Student: The target is an SRPBCC domain-containing protein from Bacteroidota: MTTNHFTISFLVPQTPQQVFDAINNVPAWWAEDFKGASHQQGDEFEVRFFTDVHYSRHRLEEVIPAKKIVWVVTDSCLNFLQNKNEWTGTKMVFDILDDGGQTRLVFTHLGLTHEIECFNDCSHGWTQFLLHSLKNYITTGKGNPNVLNKEITDKEELIHSCN

The starting binder is a nanobody: EVQLVESGGGLVQPGGSLRLSCAASGFDGFWNYFIGWVRRAPGKGEELVARILPVFGLTYYADSVKGRFTISADISKNTAYLQMNSLRVEDTAVYYCARTRHFHRVHTPNTIWGQGTLVTVSS

Structure prediction before any mutation:
């Protein structure tokens, strides 16, 4: 019996350092609508998905090169939920492990449990981005992030902090 | 080239069913966009009938079709479906598939439209 927090893992032939660098290049695999920095401990960034669906702000709480990255969610608005800020205070944990000559990434979203509203939707979203964007970015150099909508000129249509 | 191809329209009696398909090609990350169905009928204007965001499995339905229509997506086939049950004469319209980056807004420069498929519900 593992934890009741969402977790998923995958194996790649790339080195732990290559996996570490890929995760930190957030716009390449997660969201192109990215502001801030995501390289060093203490860095802060914000992302938006789908124009008006998801906003979150993150701080890199722990960074151990080639081994571990922890994001804490400092603000959030998930517009499809009743509790729109339920990501706030949760953490994304990336553990990078040497596994028989390959590299294993173990992702855990601490706080994403069956008790919260978005568990199914958010787990499905993480599964798609981690297995079909981040893993591809690591192995081929091409991710599949949520694309930036360059045609939005009216910022009132963009999702913001919910309060 | 980016394409959406609708199919499955036709003539059906009230109370009947049809299944529309919207096959997408020419772009990566189908799961990473909204896919929606918009219908146009003479004298009624345009209505966003249903929408799905495949990455989350999130759906939206217009009040006029809730309980009767179901939108779904098969990511492996880059295809969205609209199952239309308990059809009524007022559902008669040309149904267009649209790929968008917005929750409700369908008329933007980056919206991709299909050619439309006619659904006729005869009384």
């Amino acid at each position: 019996m593992t934890t009741n927090h969402f977790t998923i893992s995958f194996l790649v032939p790339q080195t732990p350092q290559q996996v570490f660098d890929a995760i930190n290049n957030v716009p390449a695999w997660w969201a192109e609508d990215f502001k801030g920095a995501s390289h060093q401990q203490g860095d802060e960034f914000e992302v938006r998905f789908f124009t008006d669906v998801h906003y979150s702000r993150h701080r890199l709480e722990e960074v151990i090169p080639a081994k571990k990255i922890v994001w804490v969610v400092t603000d959030s608005c998930l517009n499809f939920l009743q509790n729109k800020n339920e990501w706030t205070g949760t953490k994304m944990v990336f553990d990078i492990l040497d596994d028989g000559g390959q590299t294993r990434l173990v992702f855990t979203h601490l706080g994403l449990t069956h008790e919260i509203e978005c568990f199914n939707d958010c787990s499905h979203g993480w599964t798609q981005f981690l297995l079909h964007s981040l893993k591809n970015y690591i192995t081929t150099g091409k991710g599949n992030p949520n694309v930036l909508n360059k045609e939005i000129t009216d910022k009132e249509e963009l999702i913001h902090s919910c309060n | 080239e980016v394409q959406l191809v609708e199919s499955g329209g036709g003539l059906v009696q009230p109370g009947g069913s049809l299944r529309l398909s919207c096959a997408a090609s020419g772009f990566d990350g189908f799961w990473n966009y909204f896919i929606g169905w918009v219908r146009r009928a003479p004298g009624k204007g345009e209505e966003l009938v249903a929408r799905i965001l495949p990455v989350f499995g999130l759906t939206y339905y217009a009040d006029s079709v809730k309980g009767r229509f179901t939108i779904s997506a098969d990511i492996s086939k880059n295809t969205a479906y609209l199952q239309m049950n308990s059809l009524r004469v007022e559902d008669t319209a040309v149904y267009y598939c649209a790929r968008t980056r917005h929750f409700h807004r369908v008329h933007t420069p980056n919206t991709i439209w299909g050619q439309g498929t006619l659904v006729t519900v005869s009384s």

Where do they meet?

Tutor: Numbering each chain sequentially, without an antibody scheme, the target offers a helical stretch from D121 to H132, strand and loop residues around F50, V53 and F80, and a loop from K142 to E151. The binder's CDR1 meets the helix and that loop, CDR2 lies between the helix and the F50 region, and CDR3 reaches toward E151. All structures and binding effects here are computed, not measured.

Student: In the first trial, would N32->P with L58->T tighten or loosen the binder's grip?

Tutor: Loosen it greatly, the prediction says. Binder N32 in CDR1 rests against target F129 and hydrogen bonds to N146 and the backbone of N144 and P145. Binder L58 in CDR2 touches target F80. Proline cannot supply those hydrogen bonds and threonine offers less hydrophobic surface, but the variant has no reliable pose, so either could be responsible. The start remains the incumbent, our best design so far.

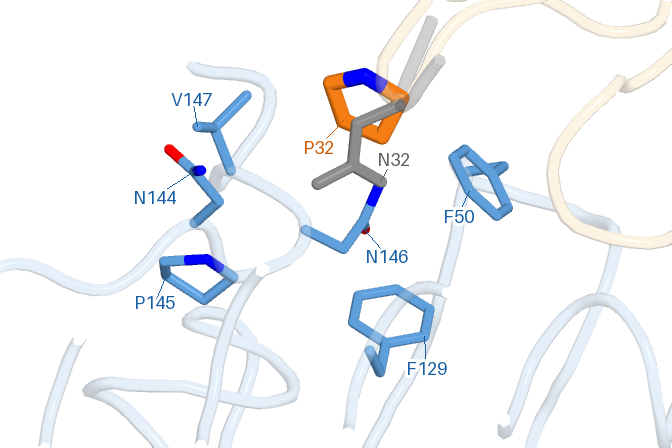
N32->P beside target F129, N144, P145 and N146, with the old side chain gray, the new one orange and target residues blue. Dashes in these pictures mark polar contacts in a single prediction; the text follows the consensus of the predictions, so the two can differ.

Student: Tighter or looser binding after F34->R with P109->W?

Tutor: Looser, as modelled. In CDR1, F34 lies against target F50, whereas arginine bonds to the F50 backbone and forms a salt bridge with target D52. In CDR3, W109 keeps proline's contact with target E151 and adds a hydrogen bond. Binder N32 and R101 lose some contact, however. Perhaps the new polar bonds cannot repay the lost packing.

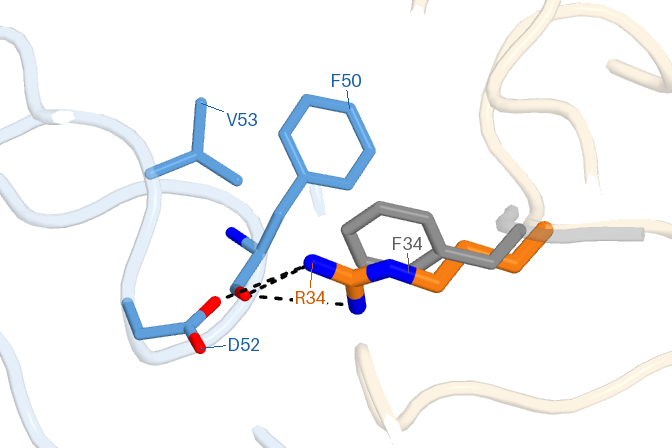
F34->R beside target F50, D52 and V53.

Student: Could you say whether N32->L with V55->S is favourable for binding?

Tutor: No, it is predicted to be very unfavourable. Leucine lacks the amide that N32 offers the target loop. Serine is smaller and more polar than V55, which nestles from CDR2 among target F50, G125, Q128 and F129. Both losses plausibly matter, though no dependable pose emerges.

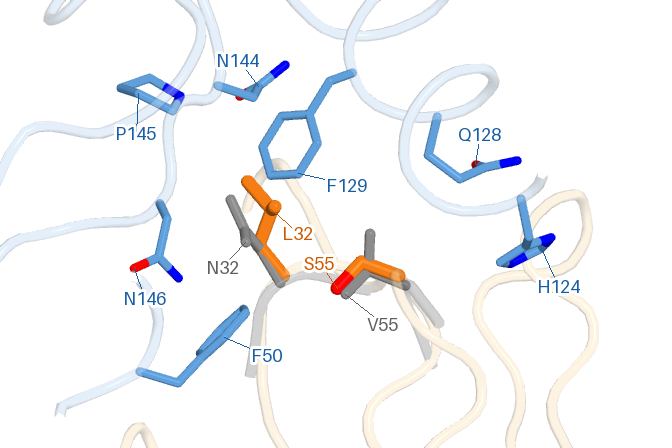
N32->L and V55->S among target F50, Q128, F129, N144 and N146.

Student: Would V55->D with R105->K tighten or loosen the grip?

Tutor: Loosen it, by the prediction. K105 in CDR3 preserves the salt bridge to target E157, but D55 keeps only target F50 and gives up the helix. Binder D28 also loses its salt bridge to target K142, and binder N32 loses target F129 and N144. I infer that a charge sits poorly in valine's largely nonpolar niche and disturbs CDR1.

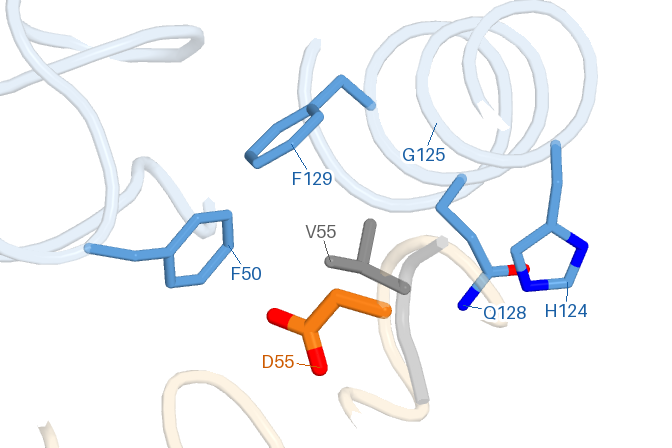
V55->D beside target F50, G125, Q128 and F129.

Student: Tighter or looser after F56->N with R105->Y?

Tutor: Far looser, as computed, with no trustworthy placement. Binder F56 in CDR2 spans target F50, V53, D121 and G125, a surface that a small polar asparagine probably cannot cover. Tyrosine also removes the charge that binder R105 pairs with target E157, so the two effects are entangled.

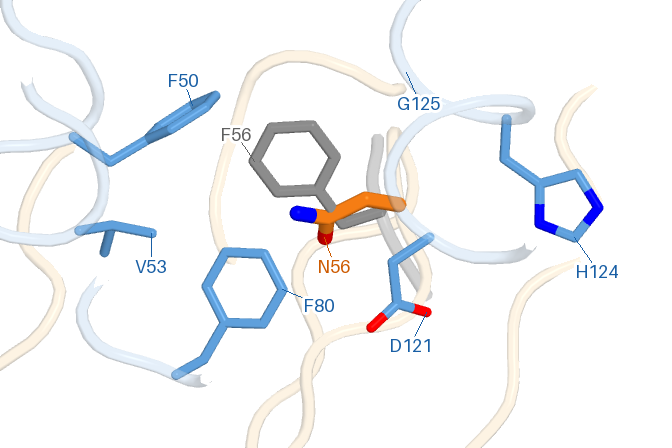
F56->N beside target F50, V53, D121 and G125.

Student: Is F103->Y with N110->G a favourable change?

Tutor: Neutral, in the prediction, so the incumbent stays. Both sit in CDR3. Either ring at 103 only grazes target D52. Glycine gives up the side-chain contacts of N110 with target E151 but retains the backbone hydrogen bond, which may be enough.

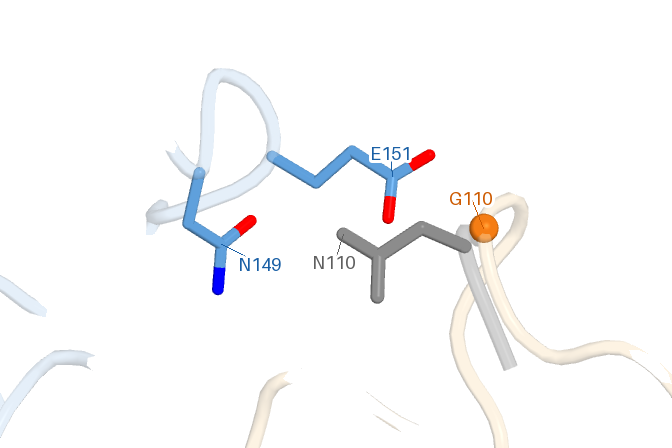
N110->G beside target N149 and E151.

Student: Would N110->M alone tighten or loosen the grip?

Tutor: It is expected to loosen it. Methionine has no lasting target contact, so even the backbone bond to E151 disappears, and binder N32, F56 and R101 shed contacts too. Compared with glycine, a long nonpolar side chain may make it harder for this part of CDR3 to stay against the target.

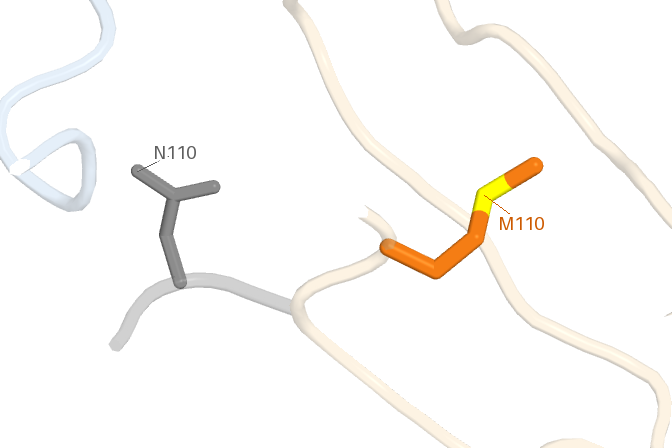
N110->M, with the old binder laid onto the new pose and no target residue close enough to draw.

Student: Tighter or looser after W31->N with P54->T?

Tutor: Much looser, by the prediction, and the binder finds no convincing pose. W31 in CDR1 lays its broad ring against Q128, F129 and H132 of the target helix, which asparagine could hardly match. P54 in CDR2 has no persistent target contact, though its rigidity may shape the loop.

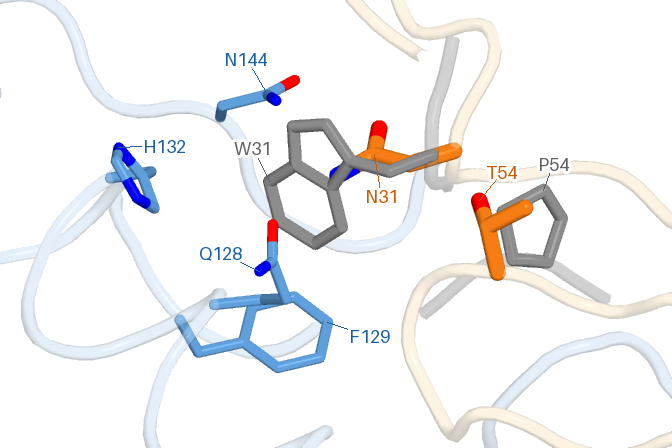
W31->N and P54->T with target Q128, F129, H132 and N144.

Student: Is W31->S on its own favourable?

Tutor: No, strongly unfavourable as modelled, again without a reliable pose. This trial isolates position 31. Serine is probably too small to replace the tryptophan surface against the target helix.

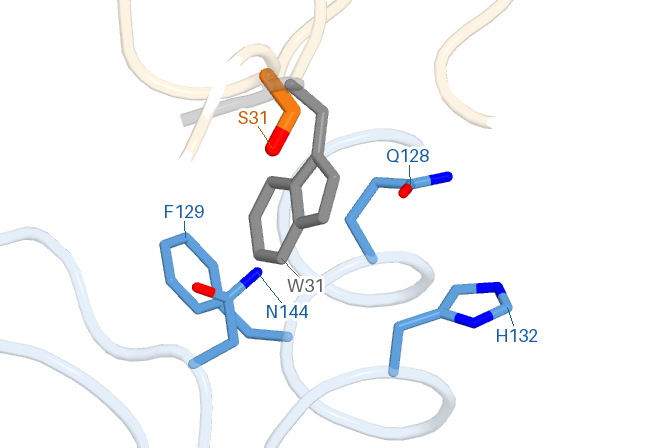
W31->S beside target Q128, F129, H132 and N144.

Student: Would F56->W tighten or loosen the grip?

Tutor: Tighten it greatly, the prediction says, and this becomes the incumbent. Tryptophan keeps target F50 and V53 while trading D121 and G125 for F49, H54 and F80. Its larger ring seems to fit this aromatic cluster better. The gain comes even though binder N32, R101 and P109 lose some contact.

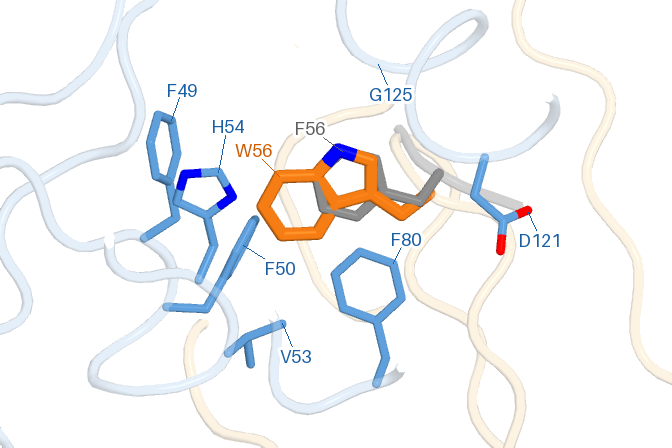
F56->W among target F49, F50, V53, H54 and F80.

Student: With W56 carried forward, tighter or looser after R101->T with R105->D?

Tutor: Neither, really, as computed, and the pair is not kept. In CDR3, R101 leans on target V147, while threonine merely skims F50, V147 and N149. Binder R105 now only brushes target E157, and aspartate has no stable contact. Neither arginine appears essential in this incumbent.

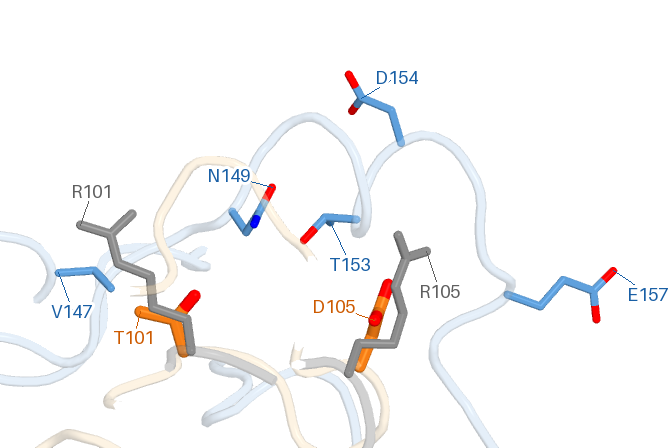
R101->T and R105->D with target V147, N149 and E157.

Student: Could you say whether W56->F with H102->S is favourable?

Tutor: No, it is predicted to be unfavourable. Phenylalanine returns to its earlier contacts, abandoning target F49, H54 and F80. In CDR3, H102 hydrogen bonds to target E151 and rests on I152, whereas serine makes only glancing contacts. The earlier single substitution implicates position 56, but the share of S102 is unclear.

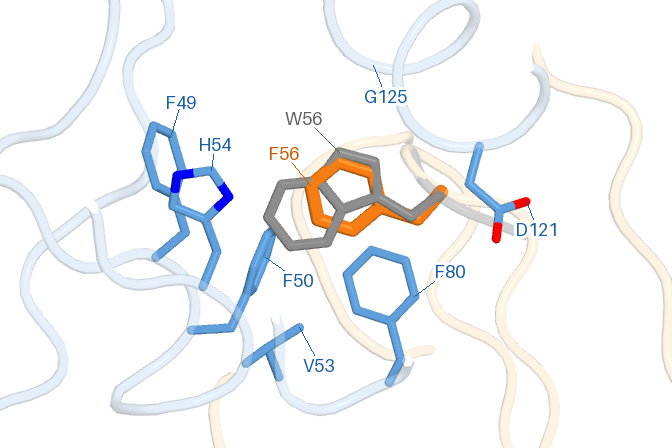
W56->F among target F49, F50, V53, H54 and F80.

Student: Would L58->E with N110->D tighten or loosen the grip?

Tutor: Loosen it sharply, as modelled. E58 still touches target F80 but brings a charge to a ring that had a hydrophobic partner. D110 loses the hold of asparagine on target E151, plausibly through repulsion between the acids. New CDR3 contacts with target E156 and H160 do not compensate, and neither substitution can be blamed alone.

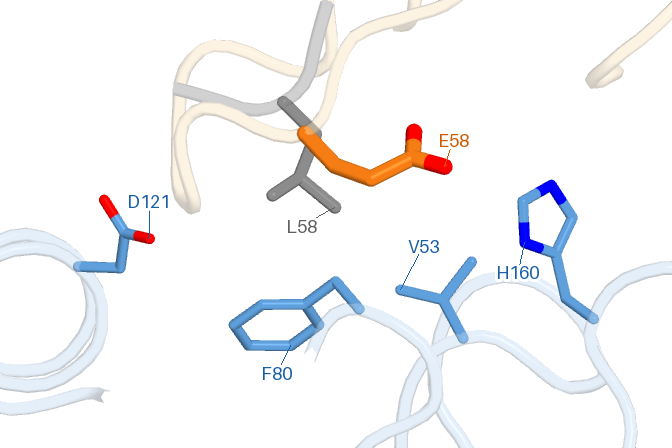
L58->E with target V53, F80, D121 and H160.

Student: Tighter or looser after G29->D with G57->N?

Tutor: Tighter, in the prediction, so both join W56 in the incumbent. D29 in CDR1 settles against target N144, which glycine hardly reaches. N57 in CDR2 gains a faint contact with target D121, and binder V55 picks up target G125. Added packing or less flexible loops could explain it, but the trial cannot divide the credit.

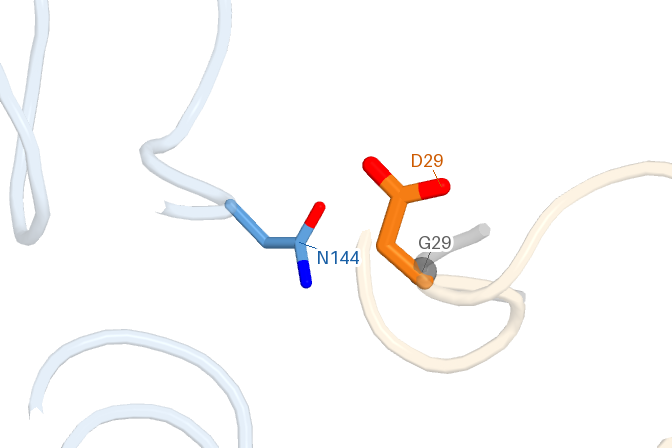
G29->D beside target N144.

Student: Is W56->N favourable in this incumbent?

Tutor: No, it is computed to be highly unfavourable. Tryptophan's packing across target F49, F50, V53, H54 and F80 dwindles to light touches on V53, F80 and D121. Binder L58 gains target V53, but the cluster apparently needs a large ring.

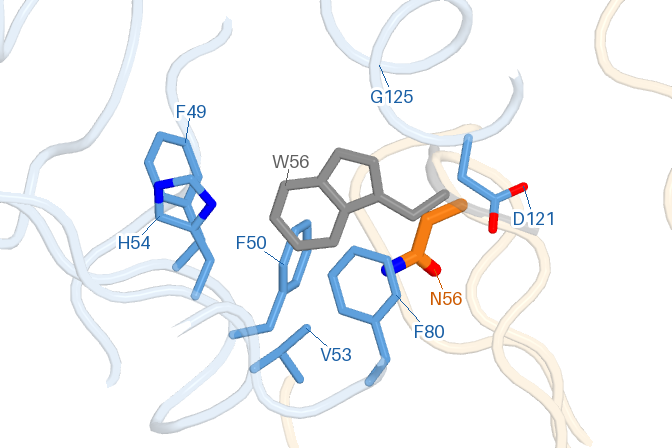
W56->N among target F49, F50, V53, H54, F80 and D121.

Student: Would W56->F with R105->N tighten or loosen the grip?

Tutor: The expected grip is looser. Phenylalanine reaches target F50, V53 and G125 but misses F49, H54 and F80. Binder R105 only skirts target I152 and T153, so asparagine has little contact to lose. The smaller ring at 56 is the likelier cause.

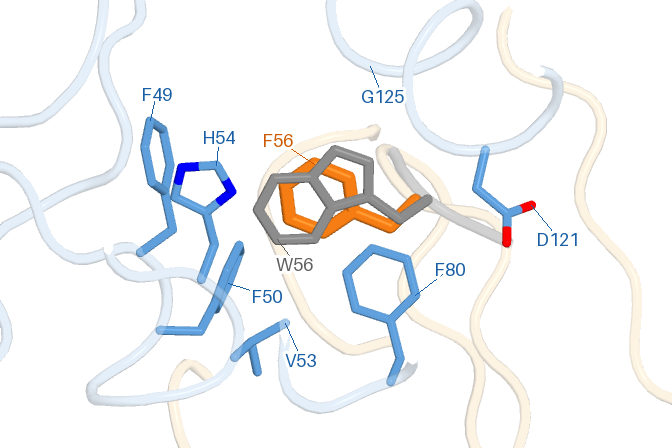
W56->F with target F49, F50, V53, H54, F80 and G125.

Student: Tighter or looser after D28->M with D29->N?

Tutor: Looser, the prediction says. In CDR1, methionine forfeits the salt bridge from D28 to target K142 and finds no steady replacement. N29 stays against target N144 and even adds a hydrogen bond. That points toward the lost charge pair, although the trial does not isolate it.

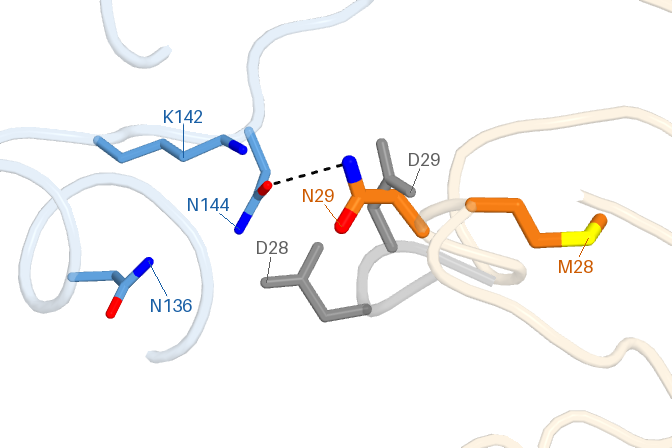
D28->M and D29->N with target N136, K142 and N144.

Student: Is D29->A with F103->R favourable?

Tutor: Yes, favourable as modelled, and both enter the incumbent. Alanine still sits against target N144, suggesting that this contact needs no charge. In CDR3, F103 has no consistent contact, while arginine lightly reaches target D52, V53 and N79. Binder N32 also regains its packing with target N146. Attraction to D52 might help, but these small changes do not clearly explain the gain.

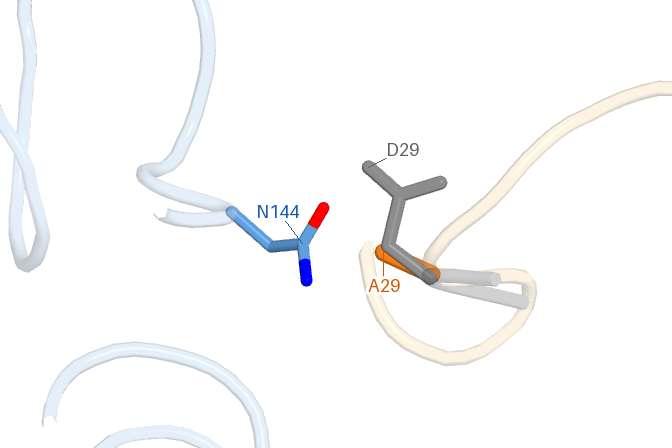
D29->A beside target N144.

Student: Which design ranks highest overall?

Tutor: This incumbent, which is predicted to bind far better than the start and has a confidently modelled interface. It carries G29->A, F56->W, G57->N and F103->R: EVQLVESGGGLVQPGGSLRLSCAASGFDAFWNYFIGWVRRAPGKGEELVARILPVWNLTYYADSVKGRFTISADISKNTAYLQMNSLRVEDTAVYYCARTRHRHRVHTPNTIWGQGTLVTVSS

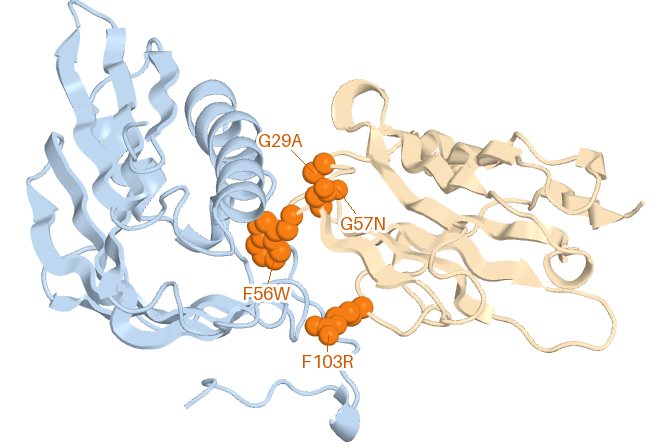
The whole final complex, with the target pale blue, the binder pale orange and side chains that differ from the start as orange spheres.

Student: What does this target want from a binder?

Tutor: The predictions favour large aromatic anchors: binder W31 against the target helix, and binder W56 in the cluster of target F49, F50, H54 and F80. Single substitutions support both. Paired trials suggest keeping binder F34, V55 and L58 hydrophobic, the N32 amide for the target's N144 to N146 loop, and an acid at 28 for target K142. Binder position 110 seems to suit asparagine or glycine, which stay in touch with target E151.

Binder A29, N57 and R103 belong to favoured pairs, with their separate contributions unknown, while positions 101 and 105 look tolerant. The predictions disfavour shrinking either tryptophan or putting methionine at 110 and, less certainly, replacing N32 or introducing charge at 34, 55, 58 or 110.